Reshaping a minibinder against a polymer-forming cytoskeletal protein

The target is a polymer-forming cytoskeletal protein from Caudoviricetes.

Target sequence: MTSIDSYVQEAGTIDDNVNVVDGGSLVLGGMITGTLVVHQGGNATVNGMVSHLHVLSGGSAELAGTCTGTVTNEGNLRVVGVVSGSLTTAEGAHTSIAAGAIVDGRRH

Starting binder sequence: QEEVTFEEQLEFFVDIQIKRYPKQAKKIIKIFKKVSKKYYKAAAKLEGGGGPESDKAIRELFFKIWKEINKIFHKFEKQ

This is the structural model for those sequences.
């Protein structure tokens, strides 16, 4: 599955990049070994694991699981869990980091 | 901000899952303990008895722990 345009709950492993496009909503309990890209009008809740997370302008995500690599936010992102790599927020984007979340090896 | 080890990051992730699924907390903890034993053995083997932290070994243990815990989440989603 490289593009998601509806409501999907994924409990397995996707060995690919995944795009959540306009109208798409992903609840990931499993794992994406590539990059999860959340496009304008897309929504993702990551309870599992992704390697990289990219939230585009107009996209929305909550990271309650783990991103083992980098997070780039150009939209709306809430971090409750773990970002093991770096987290970058673009101008005009909004990142909310919950108390106790771990980002870039540091507890907030 | 305080620096945290990779093991502390993993423990935090597990704690989040326990809070999200309180009825299944004991099962999640059991799986975590089981996989933690494998993590210690794998890290010691790769490090030659040194520190437990090899980036590759830690990522592989993250995947393994997550896969075992994910089986619990899959069961919850069907309820």
């Amino acid at each position: 599955m490289t593009s998601i345009d509806s409501y999907v709950q994924e409990a397995g492993t996707i060995d690919d990049n995944v795009n959540v496009v306009d109208g798409g909503s992903l609840v990931l309990g499993g794992m994406i070994t590539g990059t999860l890209v959340v496009h304008q009008g897309g929504n993702a809740t990551v309870n599992g694991m992704v390697s990289h997370l990219h939230v585009l302008s107009g996209g929305s995500a909550e990271l309650a699981g783990t991103c083992t690599g980098t997070v780039t936010n150009e939209g709306n992102l809430r971090v409750v869990g773990v970002v093991s790599g770096s987290l970058t927020t673009a101008e005009g984007a909004h990142t909310s980091i919950a108390a106790g979340a771990i980002v870039d090896g540091r507890r907030h | 901000q305080e620096e945290v080890t990779f093991e502390e990051q993993l423990e935090f992730f597990v704690d989040i899952q326990i809070k999200r699924y309180p009825k299944q907390a004991k099962k999640i903890i059991k799986i975590f303990k089981k996989v933690s034993k494998k993590y210690y053995k794998a890290a010691a083997k790769l490090e030659g008895g040194g520190g437990p932290e090899s980036d590759k070994a830690i990522r592989e243990l993250f995947f393994k722990i997550w896969k075992e815990i994910n089986k619990i989440f899959h069961k919850f989603e069907k309820q």

Every structure and every effect of a sequence change described here is computed, not measured.

If the binder takes on phenylalanine 13 to alanine, its engagement with the target will likely be enhanced. In the first helix, Phe13 lies against the target's Gly65, whereas Ala13 only grazes target Thr66 and Val82. The binder's Phe12 trades contact with Ala101 for Val82, which the binder's Gln9 lets go. The ring may be too bulky for this spot. This variant becomes the baseline.

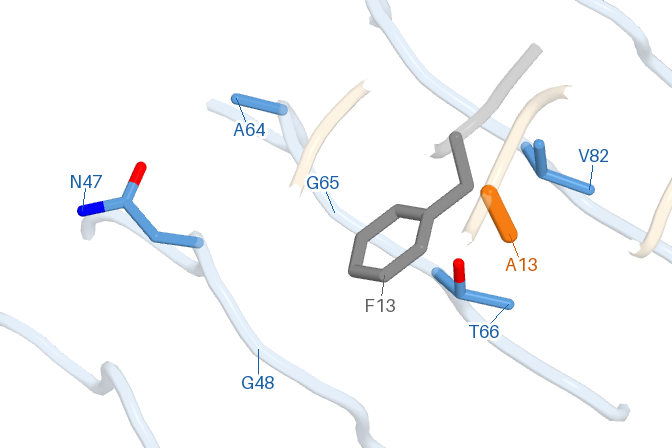
Phenylalanine 13 to alanine near target Gly65, Thr66 and Val82, with the old side chain gray, the new one orange and target residues blue. Dashes in these pictures mark polar contacts in a single prediction; the description keeps to bonds found in a majority of the models.

If glutamine 9 to glutamate is made, the binder is predicted to bind about equally well. Gln9, also in the first helix, rests on the target's Ile102. Glu9 adds target Val82 and a hydrogen bond to Ser84, but these extra contacts bring no clear benefit, and the baseline stays.

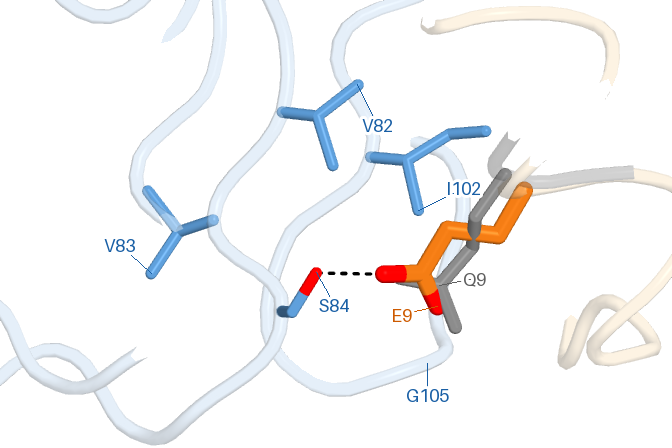
Glutamine 9 to glutamate near target Val82, Ser84 and Ile102.

In terms of binding, glutamine 9 to threonine with tryptophan 66 to phenylalanine presumably makes the binder superior to the baseline. Thr9 keeps the contact with target Ile102. In the third helix, Phe66 touches the target's Met49 as Trp66 did, and also reaches Thr66. A smaller ring may settle more easily beside the flexible methionine, though neither replacement can be credited alone. Both carry forward.

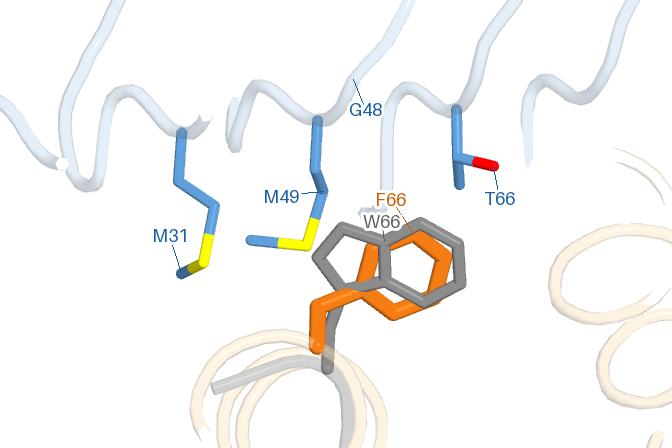
Tryptophan 66 to phenylalanine near target Met31, Met49 and Thr66.

Once threonine 9 to asparagine and isoleucine 16 to leucine are in the sequence, predicted affinity is far lower. In the baseline, Thr9 meets target Ile102 and Ile16 meets target Gly81. The variant cannot be placed reliably, so its contacts are unknown. Asparagine is more polar than threonine, and leucine branches differently from isoleucine; either could upset a close fit. The pair is dropped.

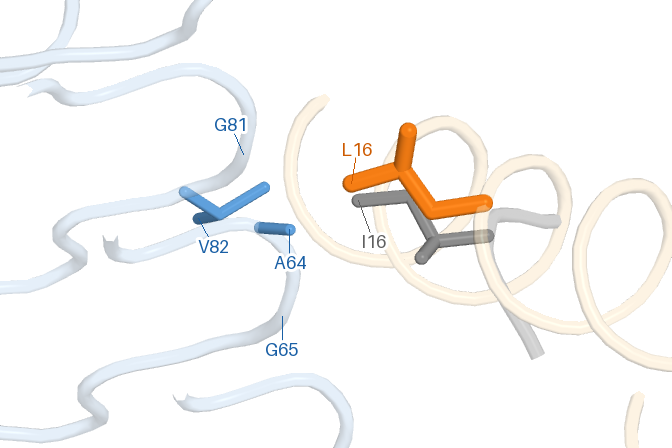
Isoleucine 16 to leucine near target Gly65, Gly81 and Val82.

If the binder takes on glutamine 1 to asparagine, glutamate 3 to proline and isoleucine 58 to arginine, its engagement will likely be enhanced. In the binder's opening loop, Asn1 still lies against target Arg106 and His108, though without glutamine's hydrogen bond to His108. Pro3 gives up a salt bridge to Arg106, and Arg58, in the third helix, loses isoleucine's faint contact with target Ser84. The contacts do not explain the gain, although proline might stiffen the loop usefully. All three join the baseline.

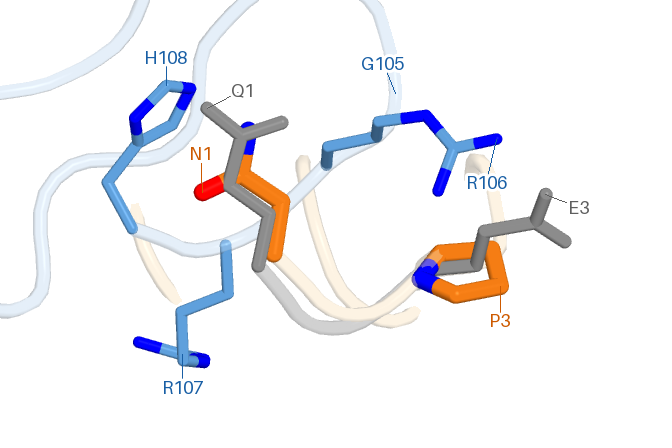
Glutamine 1 to asparagine and glutamate 3 to proline near target Gly105, Arg106, Arg107 and His108.

If glutamate 2 to isoleucine, alanine 13 to serine and phenylalanine 62 to tyrosine are made, the binder is expected to bind better. Ile2 keeps the backbone hydrogen bond to target Arg107, which needs no particular side chain. Ser13 stays small and adds a hydrogen bond to target Thr66. In the third helix, Tyr62 covers target Thr66, Thr68 and Ser84 as phenylalanine did. Hydroxyl groups plausibly suit this polar patch, but the credit is shared, and all three are kept.

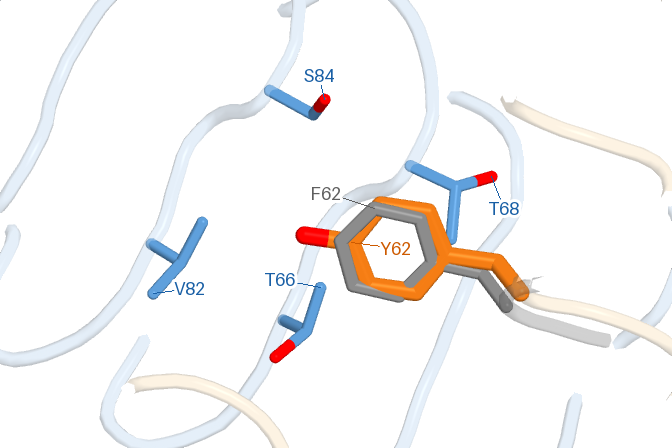
Phenylalanine 62 to tyrosine near target Thr66, Thr68 and Ser84.

In terms of binding, asparagine 1 to glutamine with serine 13 to asparagine presumably leaves the binder far inferior to the baseline. There, Asn1 hydrogen bonds to target His108 and Ser13 to target Thr66, but the variant yields no trustworthy arrangement to compare. Since earlier baselines carried Gln1, crowding at position 13 is the likelier cause, though it is not isolated. Neither is kept.

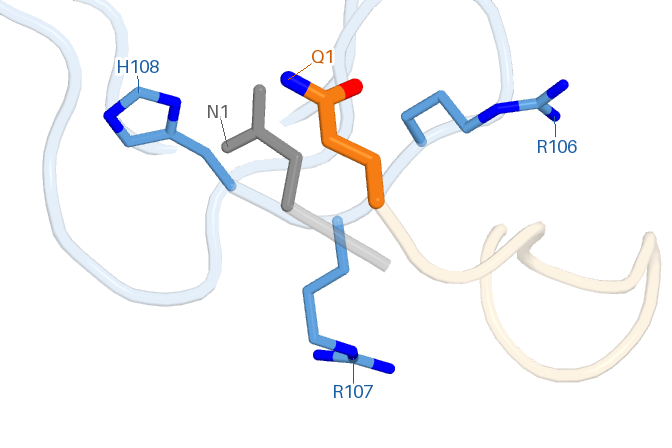
Asparagine 1 to glutamine near target Arg106, Arg107 and His108.

Once glutamine 17 to serine is in the sequence, computed affinity is far lower. Gln17 reaches from the first helix to hydrogen bond with the backbone of target Asn47, while Ser17 makes no lasting contact. The binder's Arg20 also loses its packing against target Gly29, and its Asn70 loses a hydrogen bond to target Thr13. Serine appears too short for a link that helps seat the binder, so Gln17 stays.

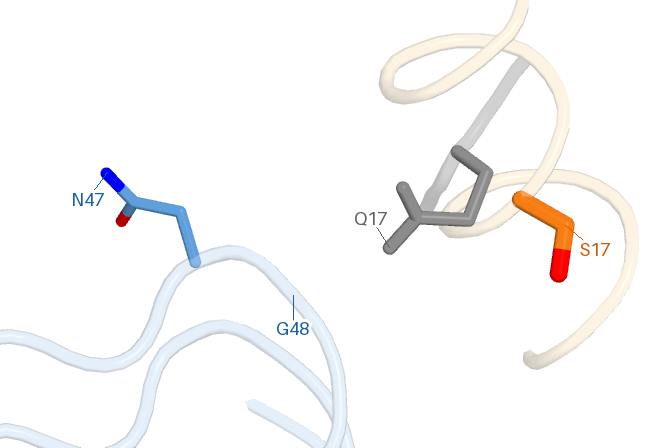
Glutamine 17 to serine near target Asn47 and Gly48.

If the binder takes on threonine 9 to glutamate, its engagement will likely be enhanced. Thr9 touches only Ile102 on the target. The longer Glu9 lies across Val82, Ser84 and Ile102 and hydrogen bonds to Ser84, which apparently outweighs some packing lost elsewhere. Glutamate only matched glutamine earlier, so a replacement's value depends on what it displaces and perhaps on the surrounding sequence. Glu9 enters the baseline.

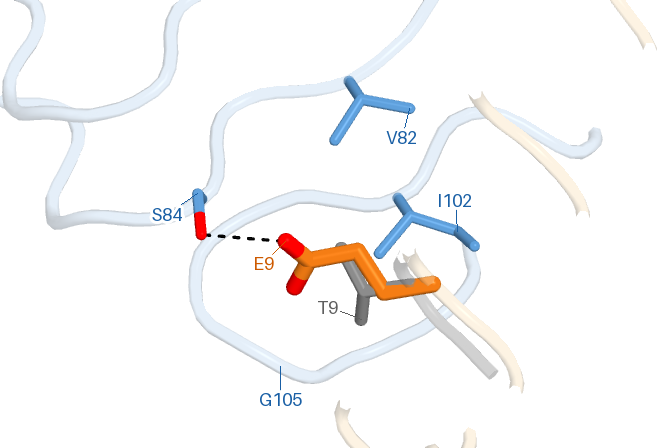
Threonine 9 to glutamate near target Val82, Ser84 and Ile102.

If glutamate 77 to alanine is made, the binder is predicted to bind about as well as before. Glu77, at the end of the third helix, leans on target Ala11, and Ala77 has no steady contact. This peripheral contact seems dispensable. The baseline is unchanged.

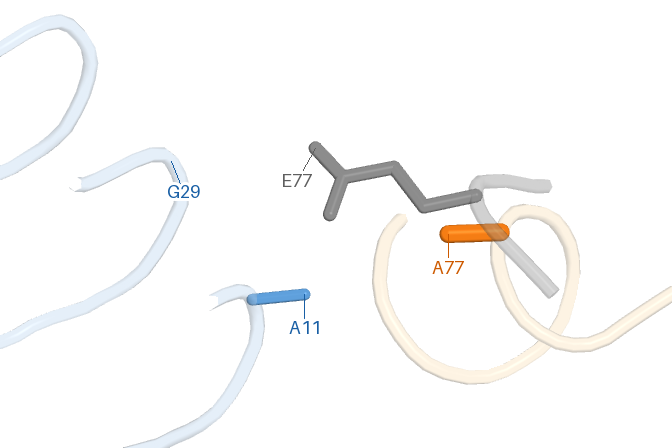
Glutamate 77 to alanine near target Ala11 and Gly29.

In terms of binding, glutamine 17 to asparagine with glutamate 77 to valine presumably makes the binder much inferior to the baseline. Asn17 loses the hydrogen bond to the backbone of target Asn47, Val77 loses target Ala11, and the binder's Arg20 no longer bonds to the backbone of target Gly29. Because alanine was tolerated at 77 and serine was not at 17, the shortened amide is the main suspect. Both are discarded.

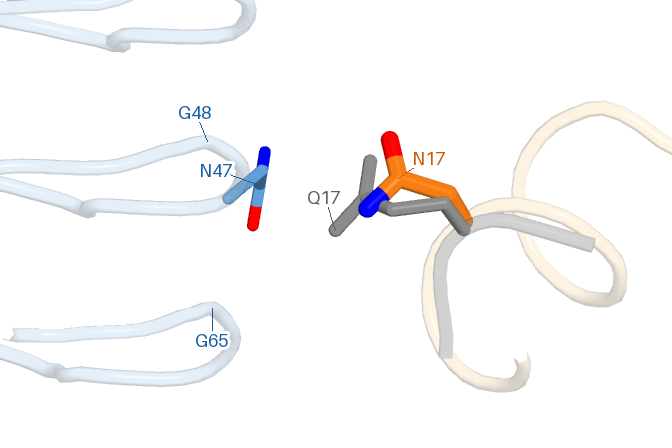
Glutamine 17 to asparagine near target Asn47, Gly48 and Gly65.

Once serine 13 to alanine, lysine 30 to asparagine and asparagine 70 to leucine are in the sequence, expected affinity is lower. Ala13 cannot hydrogen bond to target Thr66. In the third helix, Leu70 keeps contact with target Met31 and adds Gly30, but forfeits asparagine's hydrogen bond to Thr13. Position 30, in the second helix, has no stable target contact either way. The lost polar links may explain the decline, and none of the three is retained.

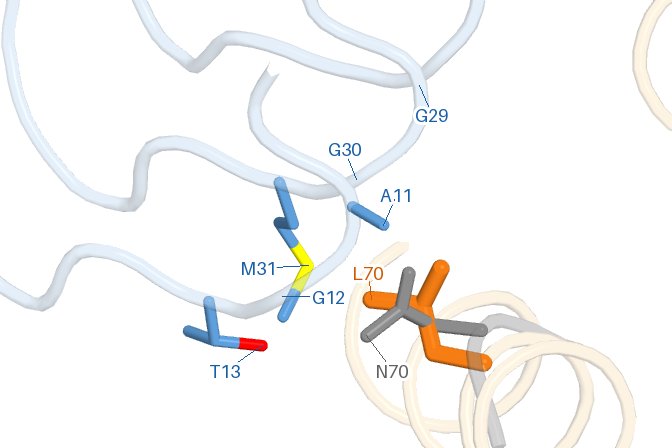
Asparagine 70 to leucine near target Thr13, Gly30 and Met31.

If the binder takes on glutamate 9 to leucine, glutamine 17 to glutamate and phenylalanine 66 to tyrosine, its engagement will likely be severely impaired. No dependable complex emerges, so only chemistry offers clues. Leucine cannot hydrogen bond to target Ser84, glutamate lacks the amide hydrogens that glutamine may donate to the backbone of target Asn47, and tyrosine brings a hydroxyl to the greasy target Met31 and Met49. Any could be responsible, and the baseline stands.

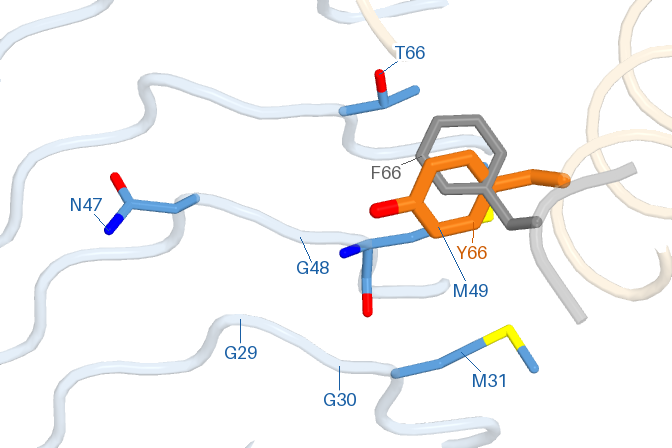
Phenylalanine 66 to tyrosine near target Met31, Gly48 and Met49.

If phenylalanine 32 to glycine is made, the binder is predicted to bind far worse. Neither residue at this second-helix position holds on to the target, so contacts do not account for the result. Glycine favors helices poorly, and removing a large ring may weaken the fold that presents the other two helices. Phe32 stays.

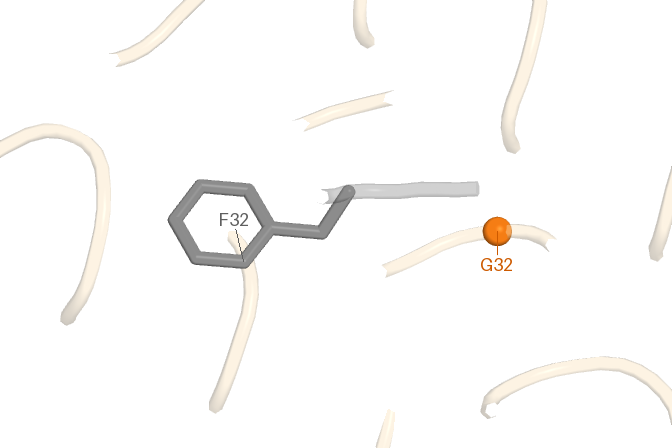
Phenylalanine 32 to glycine, with the old binder laid onto the new pose and no target residue close enough to draw.

In terms of binding, arginine 59 to aspartate presumably makes the binder inferior to the baseline. Both residues, in the third helix, only brush target Thr68, which leaves the decline unexplained. The reversed charge or aspartate's weaker preference for helices may contribute. Arg59 is retained.

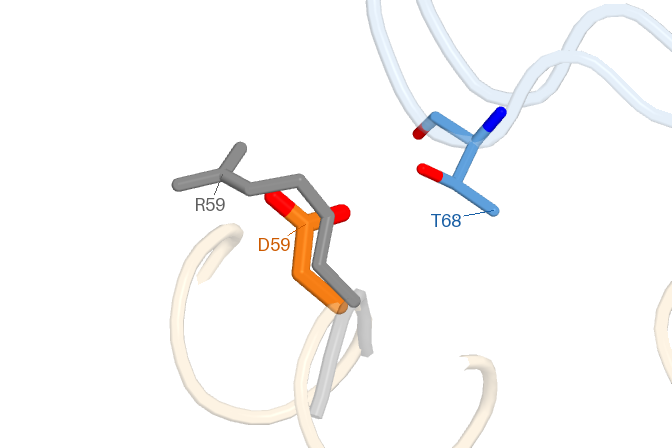
Arginine 59 to aspartate near target Thr68.

Once serine 13 to glutamate is in the sequence, modelled affinity is far lower. Glu13 keeps a hydrogen bond to target Thr66 and adds packing against Thr66 and Val82, yet the binder's Gln17 loses its bond to the backbone of target Asn47. A larger, charged residue may push this part of the helix out of place, in keeping with alanine's advantage over phenylalanine here. Ser13 stays.

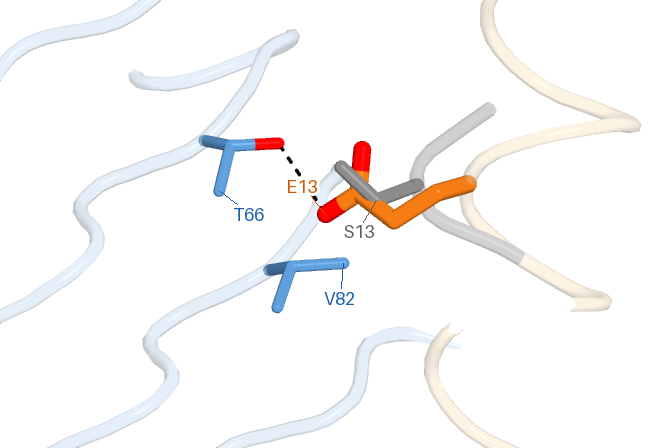
Serine 13 to glutamate near target Thr66 and Val82.

If the binder takes on glutamate 9 to serine and arginine 59 to tyrosine, its engagement will likely be impaired. Ser9 loses the hydrogen bond to target Ser84 and only skims Val82 and Ile102. Tyr59 gains a hydrogen bond to target His52 and rests on Thr68 and Gly69. These gains may fail to offset the loss at position 9, though the two effects are not separated. Neither replacement carries forward.

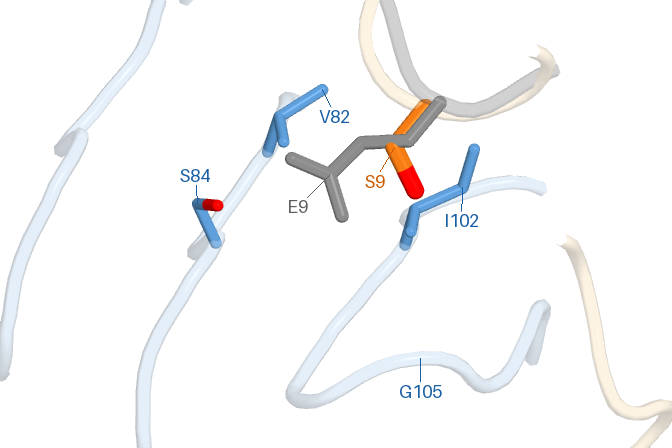
Glutamate 9 to serine near target Val82, Ser84 and Ile102.

The best design is the baseline established by threonine 9 to glutamate. It differs from the start at Asn1, Ile2, Pro3, Glu9, Ser13, Arg58, Tyr62 and Phe66, and is predicted to bind far better, with a confidently modelled interface.

Final binder sequence: NIPVTFEEELEFSVDIQIKRYPKQAKKIIKIFKKVSKKYYKAAAKLEGGGGPESDKARRELYFKIFKEINKIFHKFEKQ

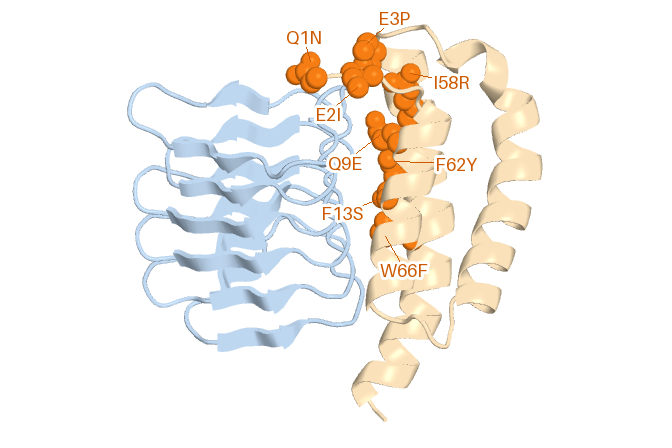
The final complex, with the target pale blue, the binder pale orange and the side chains that differ from the start as orange spheres.

Against this target, the predictions favor a binder whose opening loop pairs backbone to backbone with target Gly105 and Arg107, through positions 4 and 2. Along the first helix, they favor a long polar residue at 9 to reach target Ser84, and a small one at 13, such as serine, beside target Thr66. Glutamine at 17 appears important for reaching the backbone of target Asn47. The binder's Phe12 covers target Gly81, Val82 and Ile102, and its Arg20 bonds to the backbone of Gly29 and Asn47, though neither was varied.

On the third helix, the favored design places tyrosine at 62 over target Thr66 and Thr68, phenylalanines at 63 and 66 against the target's methionine patch, and asparagine at 70 to bond with target Thr13. Support for these is less direct, since they were changed only in combinations or not at all. Position 77 tolerates alanine. The predictions disfavor bulk at 13, shorter side chains at 17, aspartate at 59 and glycine at 32, and they caution against adding contacts at the expense of hydrogen bonds to the target's loop backbone.